# A minibinder against a Vibrio immunity protein

The surface this binder covers has a hydrophobic patch of phenylalanine, leucine and proline, several acidic side chains, and a mixed stretch of polar and aromatic residues. It belongs to an Immunity protein 43 domain-containing protein from Vibrio. The binder has 63 residues in three helices, with helix 1 supplying most of the interface.

Target: MSKFSDYYVVYQRVGEHAMVLVGHENDVPRDLTGNDFQEDTNRWFYFENGFRDEDVSQGIHHQLCNLHMSGRNMMVKRELYLALRHIEIAGAQWLRAVIINDDDTYHDDYHYLNFFRNPVDRDYAYYDFVDFEQSEYEKDVFADYLPPLYTFEKIVLSPEKLAAVPLEKRLIWDDLQFTDRLVVHKSVKEIMEKYQPLDCRFTRIEEHKENMGTRAEYDADGNLI

Starting binder: MKYEDRESRARVSSIASSFSSYLRSYISIDEERKNAEAIADYLKKRYGLSDDERELAYEFFAR

Co-folded model of the target and the binder:
Amino acid sequence: MSKFSDYYVVYQRVGEHAMVLVGHENDVPRDLTGNDFQEDTNRWFYFENGFRDEDVSQGIHHQLCNLHMSGRNMMVKRELYLALRHIEIAGAQWLRAVIINDDDTYHDDYHYLNFFRNPVDRDYAYYDFVDFEQSEYEKDVFADYLPPLYTFEKIVLSPEKLAAVPLEKRLIWDDLQFTDRLVVHKSVKEIMEKYQPLDCRFTRIEEHKENMGTRAEYDADGNLI
Amino acid sequence: MKYEDRESRARVSSIASSFSSYLRSYISIDEERKNAEAIADYLKKRYGLSDDERELAYEFFAR
């Protein structure tokens, strides 16, 4: 019998509501989407629709949502930010964010959770919760100087590794061994769900597949879900 | 369909962003650009991308 943990992967599906956000080229370079530590957190960081030209040309009009996912990073509207801002999140920082909507209006009531990738500033001992002996995965190497990548068919978390970290320090985390997905405790999922996270999905981490959210999904009647 | 091209771009965008996050701890954005062909070829093989999707991945890293 599989045992489910209290953990969920959060990702944004292809959907009709939320835009896929990227950093605005002139003010926030592409690499802000979760890579560099930002020393000046009092400045504003600008984001825009990564598919703006395509969406506008096709007459697709997205709405601004309370939650947008960009890999492991999230963009949250102020009220959700206030609900989450006290949670300890290792290796991440909250930034002030502005979304430049496709109609060129500026929306400054957002905050962006930036997971920076400086290995010396992160306590990976707290985020190595995977039971590799019980998990099903393939290991792959893009280049010799880079750490291996894992493609999981089944993620199993180790109860022993989880128990070694106080719950308040593992409510929201990412793991370099996952390619880019945010993990949240069920208590955080319940908070997020109060804010109508339209195109975002919560999948039990044990049921998560690498390709979830990367293609449009349709129900049996052919409706985009 | 209005989502057909978007589905390919959304898939590629998610994959590319994930891979860029992995790379950025170890190589610069200039190095990503220089390696855009190799990265696109790797992603095509790893994720079974079409030729069109591979080109979208290339453009992601080359910009």

All structures and outcomes here are computed, and none has been confirmed by experiment. Each mutant is built from the working design, the best so far, and replaces it only by coming out ahead.

## Helix 1 and the hydrophobic patch

Y3R+Y42F comes out ahead in the prediction. In helix 1, binder Tyr3 rests against target Glu16, whereas Arg3 forms a salt bridge with it. In helix 2, Phe42 gives up the tyrosine's hydrogen bond to target Asp140, stays against Asp140, Phe142 and Leu149, and adds Val141. Either charge pairing or a better nonpolar fit could be responsible, and both swaps are carried forward.

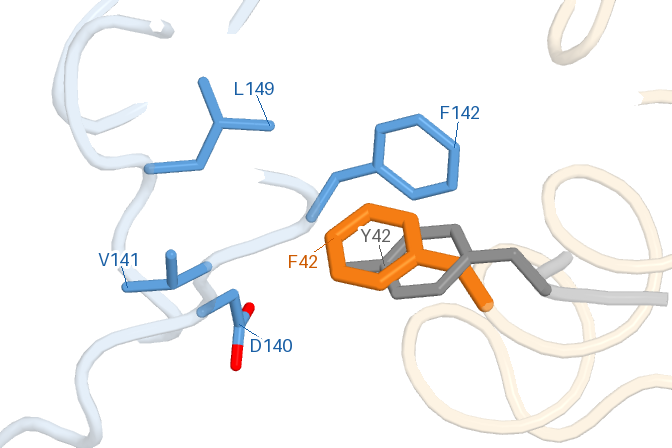
Y42F is shown with the old side chain in gray, the new in orange, and target Asp140, Val141, Phe142 and Leu149 in blue. Throughout, dashed lines are the polar contacts of just the one model drawn; the description keeps to bonds found in a majority of the models.

E7D+D51E leaves the prediction about level. Both swaps conserve charge. Binder residue 7 touches target Val14 at either length, and residue 51, in helix 3, has no lasting contact in either form.

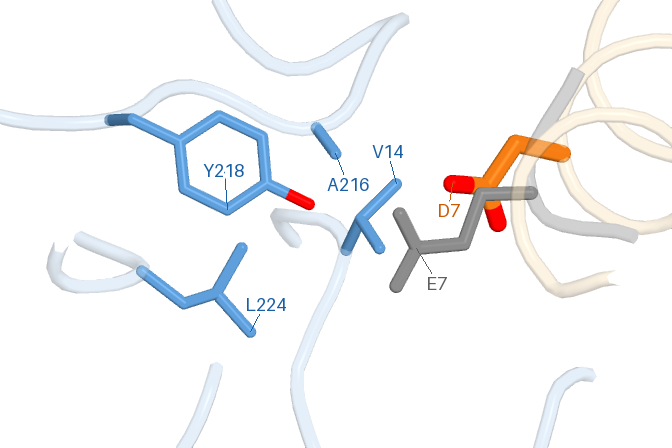
E7D is shown with target Val14, Ala216, Tyr218 and Leu224.

With I27V+I39M+R46V, the modelled interface deteriorates. Binder residues 27, in a loop, and 39, in helix 2, keep their respective target partners, Tyr145 and Phe142. Val46, also in helix 2, touches target Thr151 but cannot replace arginine's salt bridges to Asp140 and Glu210. That loss is a plausible cause, although the binder also shifts and its Lys45 picks up a bridge to target Asp140.

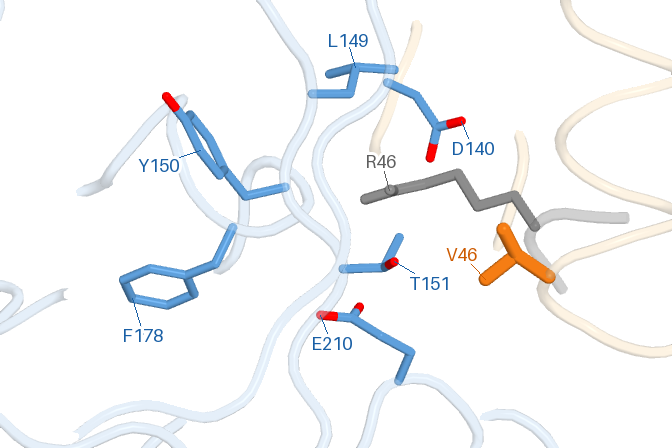
R46V is shown with target Asp140, Thr151 and Glu210.

## Along helix 1

K2T+E7D+A10I comes out far ahead in the prediction. Binder Ala10 reaches only target Phe51, while the larger Ile10 spans Phe51 and Val14, probably burying more nonpolar surface. Binder Asp7 leaves target Val14 for Ala216 and Tyr218, hydrogen bonding to the tyrosine. The binder's previously free position 2 grazes target Gln58, and its Arg3 gains a hydrogen bond to the backbone of target Gly222. E7D brought no gain alongside D51E, so its value may depend on its neighbours. All three swaps enter the working design.

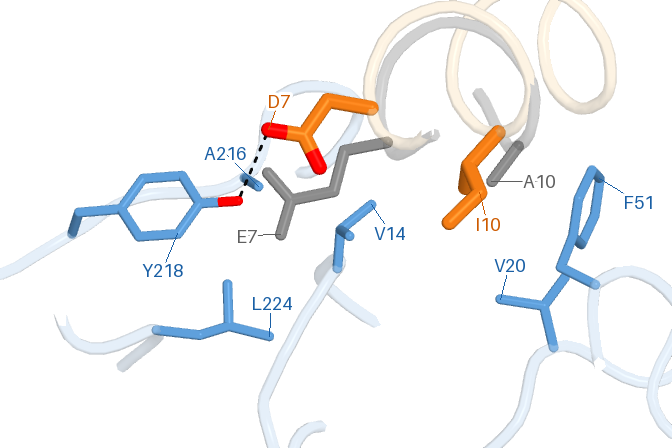
E7D and A10I are shown with target Val14, Phe51, Ala216 and Tyr218.

R6A+R24H+S25D falls behind in the prediction. Binder Arg6 lies along target Glu54, Gln58 and Ile60 and forms a salt bridge with Asp55; alanine retains only Glu54 and Gln58. Farther along the helix, His24 gains a hydrogen bond to target Asp36, while Asp25 trades serine's bond to target Asn35 for contact with Arg117 and Pro119. Removing a positive charge from an acidic site is a likely cost, though it is not tested alone.

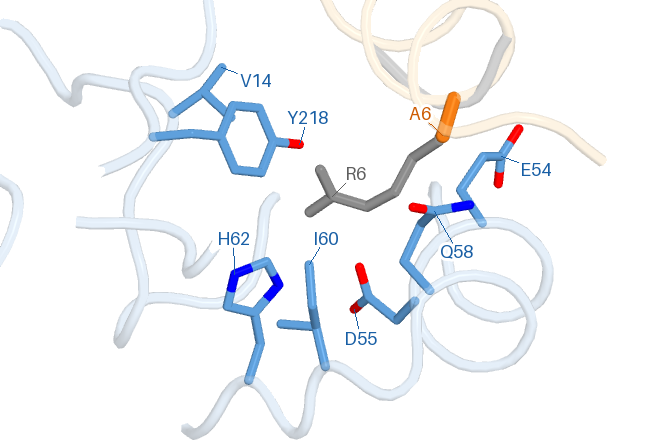
R6A is shown with target Glu54, Asp55, Gln58 and Ile60.

For D7T+S21D, the modelled interface deteriorates. Binder Thr7 touches target Val14 and Ala216 but loses Tyr218. Binder Ser21 hydrogen bonds to target Asn35 and Arg72, whereas Asp21 keeps only Asn35, despite a charge that might seem suited to arginine. Either loss could matter.

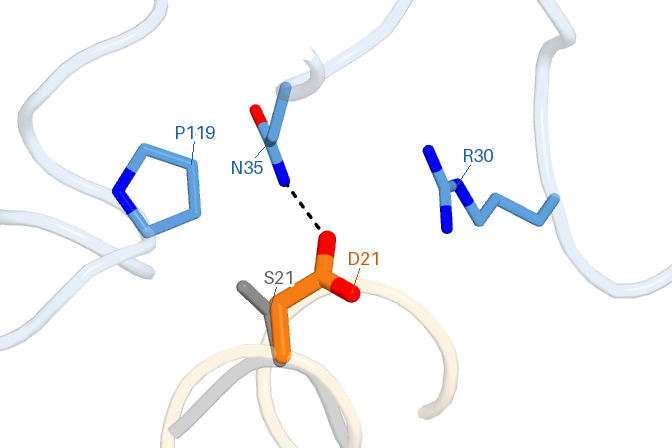
S21D is shown with target Arg30, Asn35 and Pro119, with the old binder superimposed on the new pose.

## The polar contacts of helices 1 and 2

R46Q makes little difference to the prediction. Binder Arg46 forms salt bridges with target Asp140 and Glu210 and hydrogen bonds to Thr151 and the Tyr150 backbone. Glutamine offers just a hydrogen bond to Asp140, which suggests that much of this network is dispensable. The working design keeps arginine.

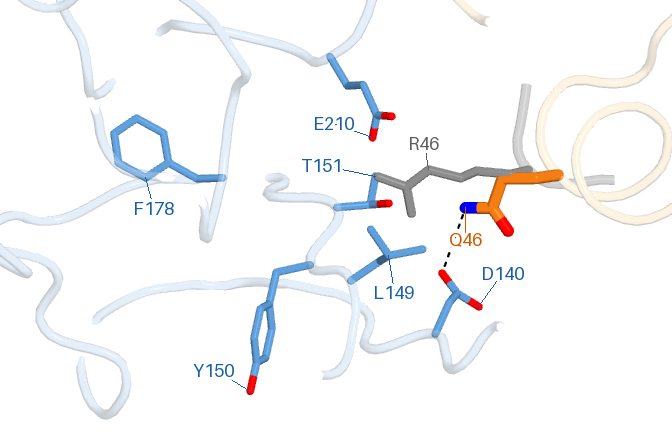
R46Q is shown with target Asp140, Tyr150, Thr151 and Glu210.

M1N+D7E+I29V comes out behind in the prediction. Binder Met1 touches target Glu54 and bonds through its backbone to Gln58, but Asn1 holds neither. The longer Glu7 keeps the hydrogen bond to target Tyr218 yet loses the close fit against it and Ala216, and binder Arg3 lets go of target Gly222. Since Val29 in helix 2 merely brushes target Arg30, the cost probably arises near the binder's N terminus.

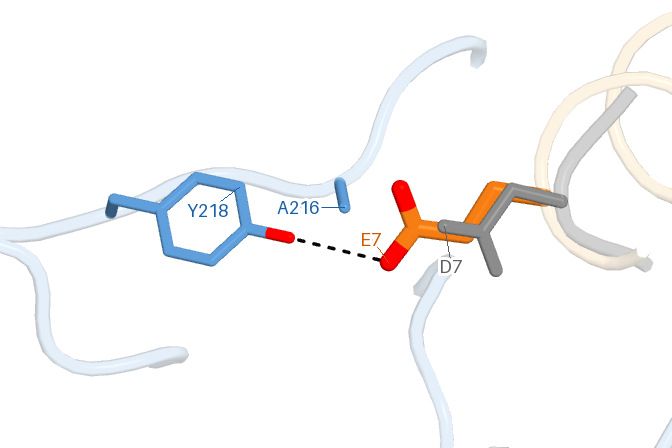
D7E is shown with target Ala216 and Tyr218.

With R3S+R9E+R11D, the modelled interface deteriorates sharply. Binder Ser3 loses arginine's contacts with target Tyr218 and Gly222, and Glu9 puts a negative charge beside target Glu54, formerly its salt bridge partner. Binder Arg6 also loses part of its footing. Asp11 removes a like-charge pairing with target Arg215 and bonds to the Ala216 backbone, but any benefit appears to be overwhelmed.

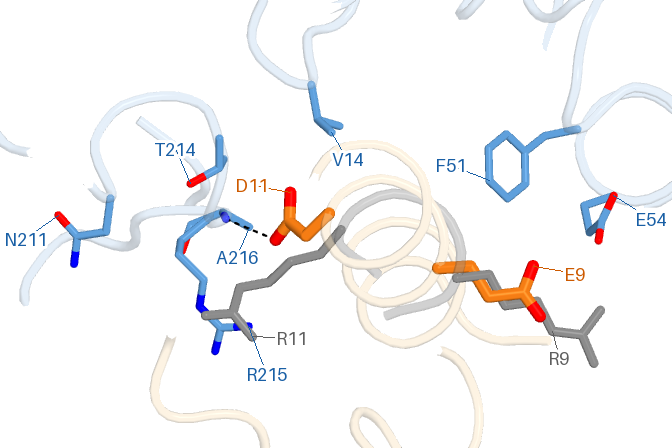
R11D and R9E are shown with target Phe51, Glu54, Arg215 and Ala216.

I29Q is about even with the working design. Binder Ile29 has no persistent partner, and glutamine only skims target Asp31, so there seems little to gain or lose here.

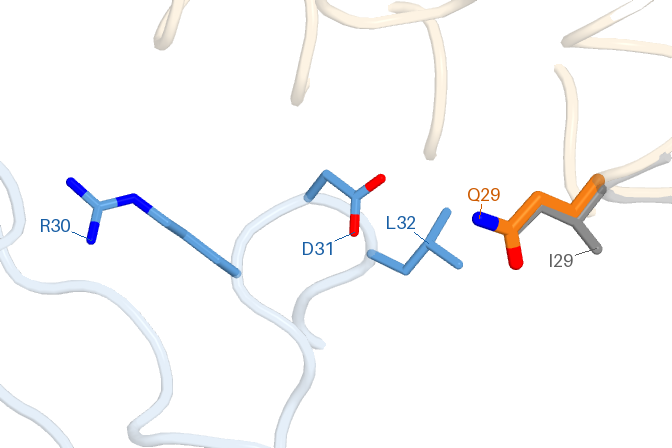
I29Q is shown with target Arg30, Asp31 and Leu32.

After R46K, the modelled interface is much the same. Lysine keeps the salt bridge to target Asp140 and the hydrogen bond to Thr151 while dropping Glu210. Lysine and glutamine both preserve a polar link to Asp140 that valine lacks, so that link may be the useful part.

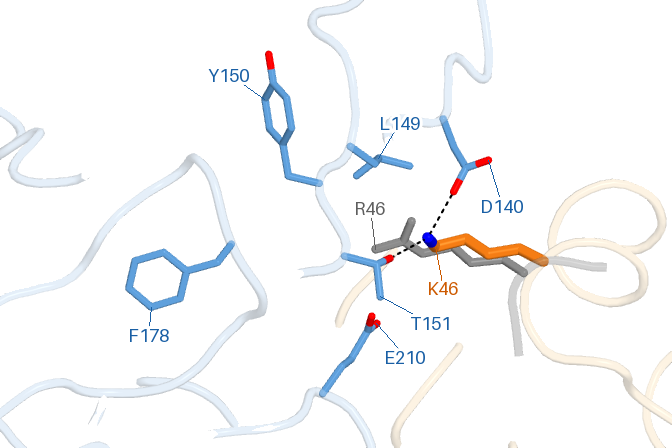
R46K is shown with target Asp140, Thr151 and Glu210.

## Around target Phe142 and Tyr218

A38V leaves the prediction essentially unchanged. Alanine and valine at this helix 2 position both lie against target Phe142, and the extra methyl groups find no new partner.

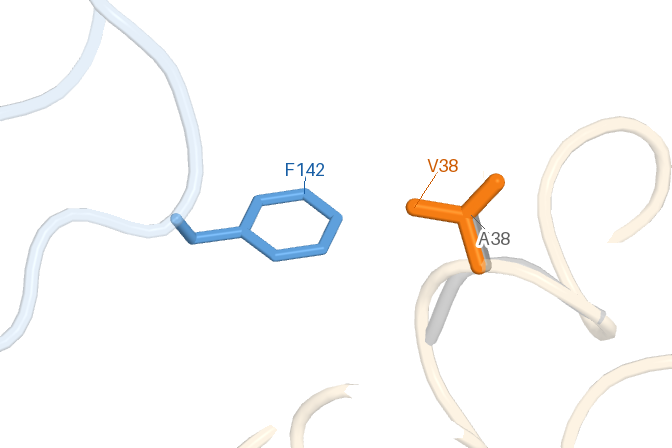
A38V is shown with target Phe142.

R3K+R11L ends up behind in the prediction. Binder Lys3 still touches target Tyr218 but misses the Gly222 backbone, hinting that arginine's branched head group offers more than charge. Binder Leu11 keeps contact with target Thr214 and Arg215 and removes the like-charge pairing. The contacts point toward position 3, but the two effects cannot be separated.

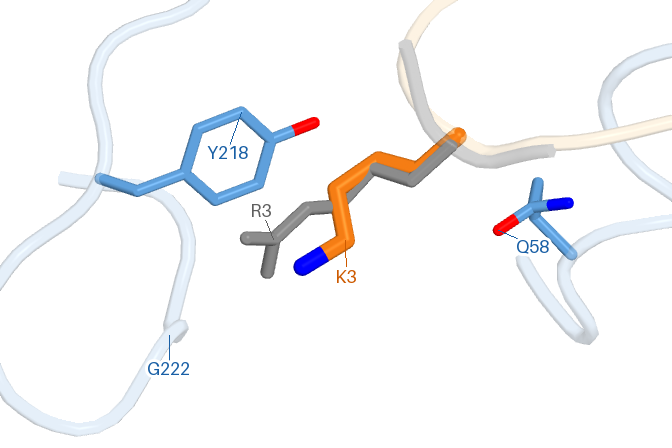
R3K is shown with target Gln58, Tyr218 and Gly222.

With I39A, the modelled interface improves. Binder Ile39 sits against target Phe142, whereas alanine hardly reaches it, and the binder's own Asn35 now meets the ring. A smaller side chain may let helix 2 settle more comfortably, though the contacts alone do not explain the gain. Ala39 joins the working design.

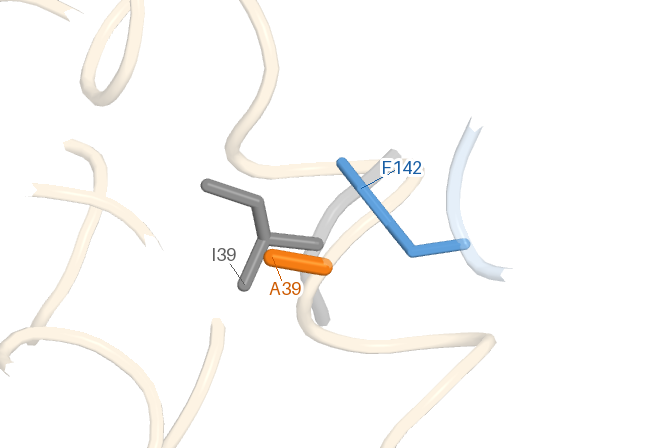
I39A is shown with target Phe142.

A38D comes out about level. Aspartate touches target Phe142 as alanine does. Tolerance of both valine and a charged residue suggests that binder position 38 is partly exposed to solvent.

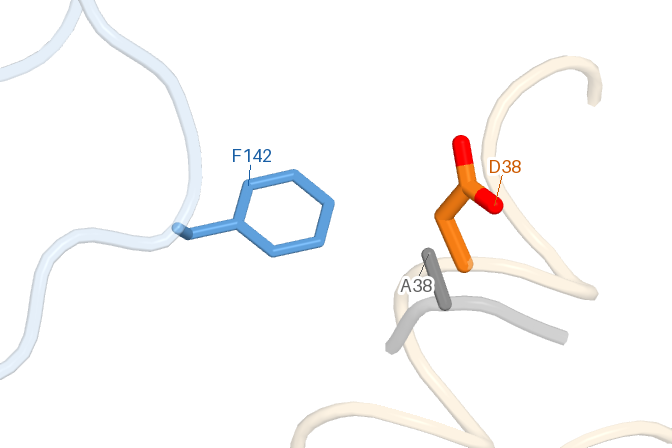
A38D is shown with target Phe142.

R3F+R11Q+S18N comes out behind in the prediction. Binder Phe3 loses arginine's hold on target Gln58, Tyr218 and Gly222, and binder Asp7 also parts from Tyr218. Gln11 keeps target Thr214 but not Arg215, while Asn18 touches target Asp180 without serine's hydrogen bond. With losses spread along helix 1, no single swap can be blamed.

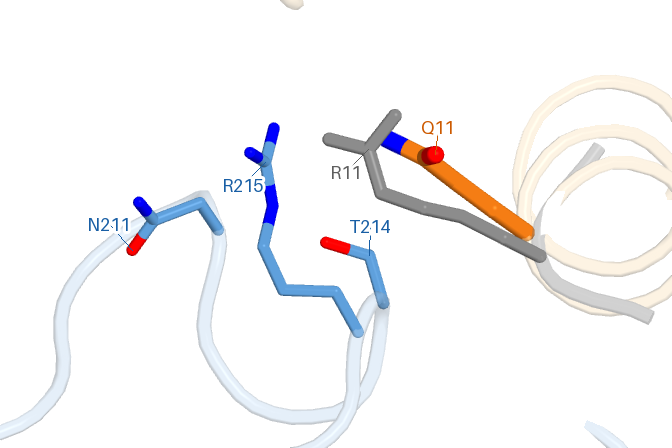
R11Q is shown with target Asn211, Thr214 and Arg215.

## The whole interface

The best design overall carries K2T+Y3R+E7D+A10I+I39A+Y42F. It comes out far ahead of the starting binder, and its interface is predicted with confidence.

Final binder: MTREDRDSRIRVSSIASSFSSYLRSYISIDEERKNAEAAADFLKKRYGLSDDERELAYEFFAR

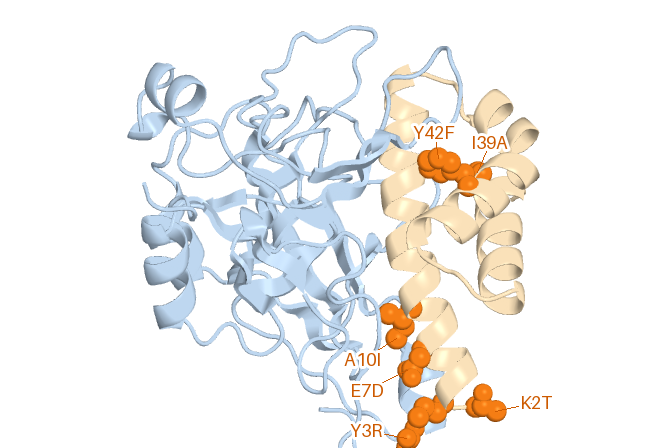
The final complex is shown with the target in pale blue, the binder in pale orange, and side chains that differ from the start as orange spheres.

On helix 1, the predictions favor arginines at binder positions 6 and 9 facing target Asp55 and Glu54, and another at 3 reaching target Tyr218 and Gly222. They also favor aspartate at 7 beside target Tyr218, a branched hydrophobic residue at 10 against target Val14 and Phe51, and serines at 18 and 21 for hydrogen bonding. These preferences are inferred from combined swaps.

On helix 2, the favored pattern is phenylalanine at 42 on the hydrophobic patch, a small residue at 39, and a hydrogen bond donor at 46 that reaches target Asp140. Binder Phe19, Tyr22, Leu23 and Tyr26 cover the rest of that patch but are never varied, while positions 29 and 38 accept the single swaps tried.

The predictions argue against an acidic residue facing target Glu54, against stripping arginines from the start of helix 1, and against swaps that break the hydrogen bonds to target Tyr218 and Gly222.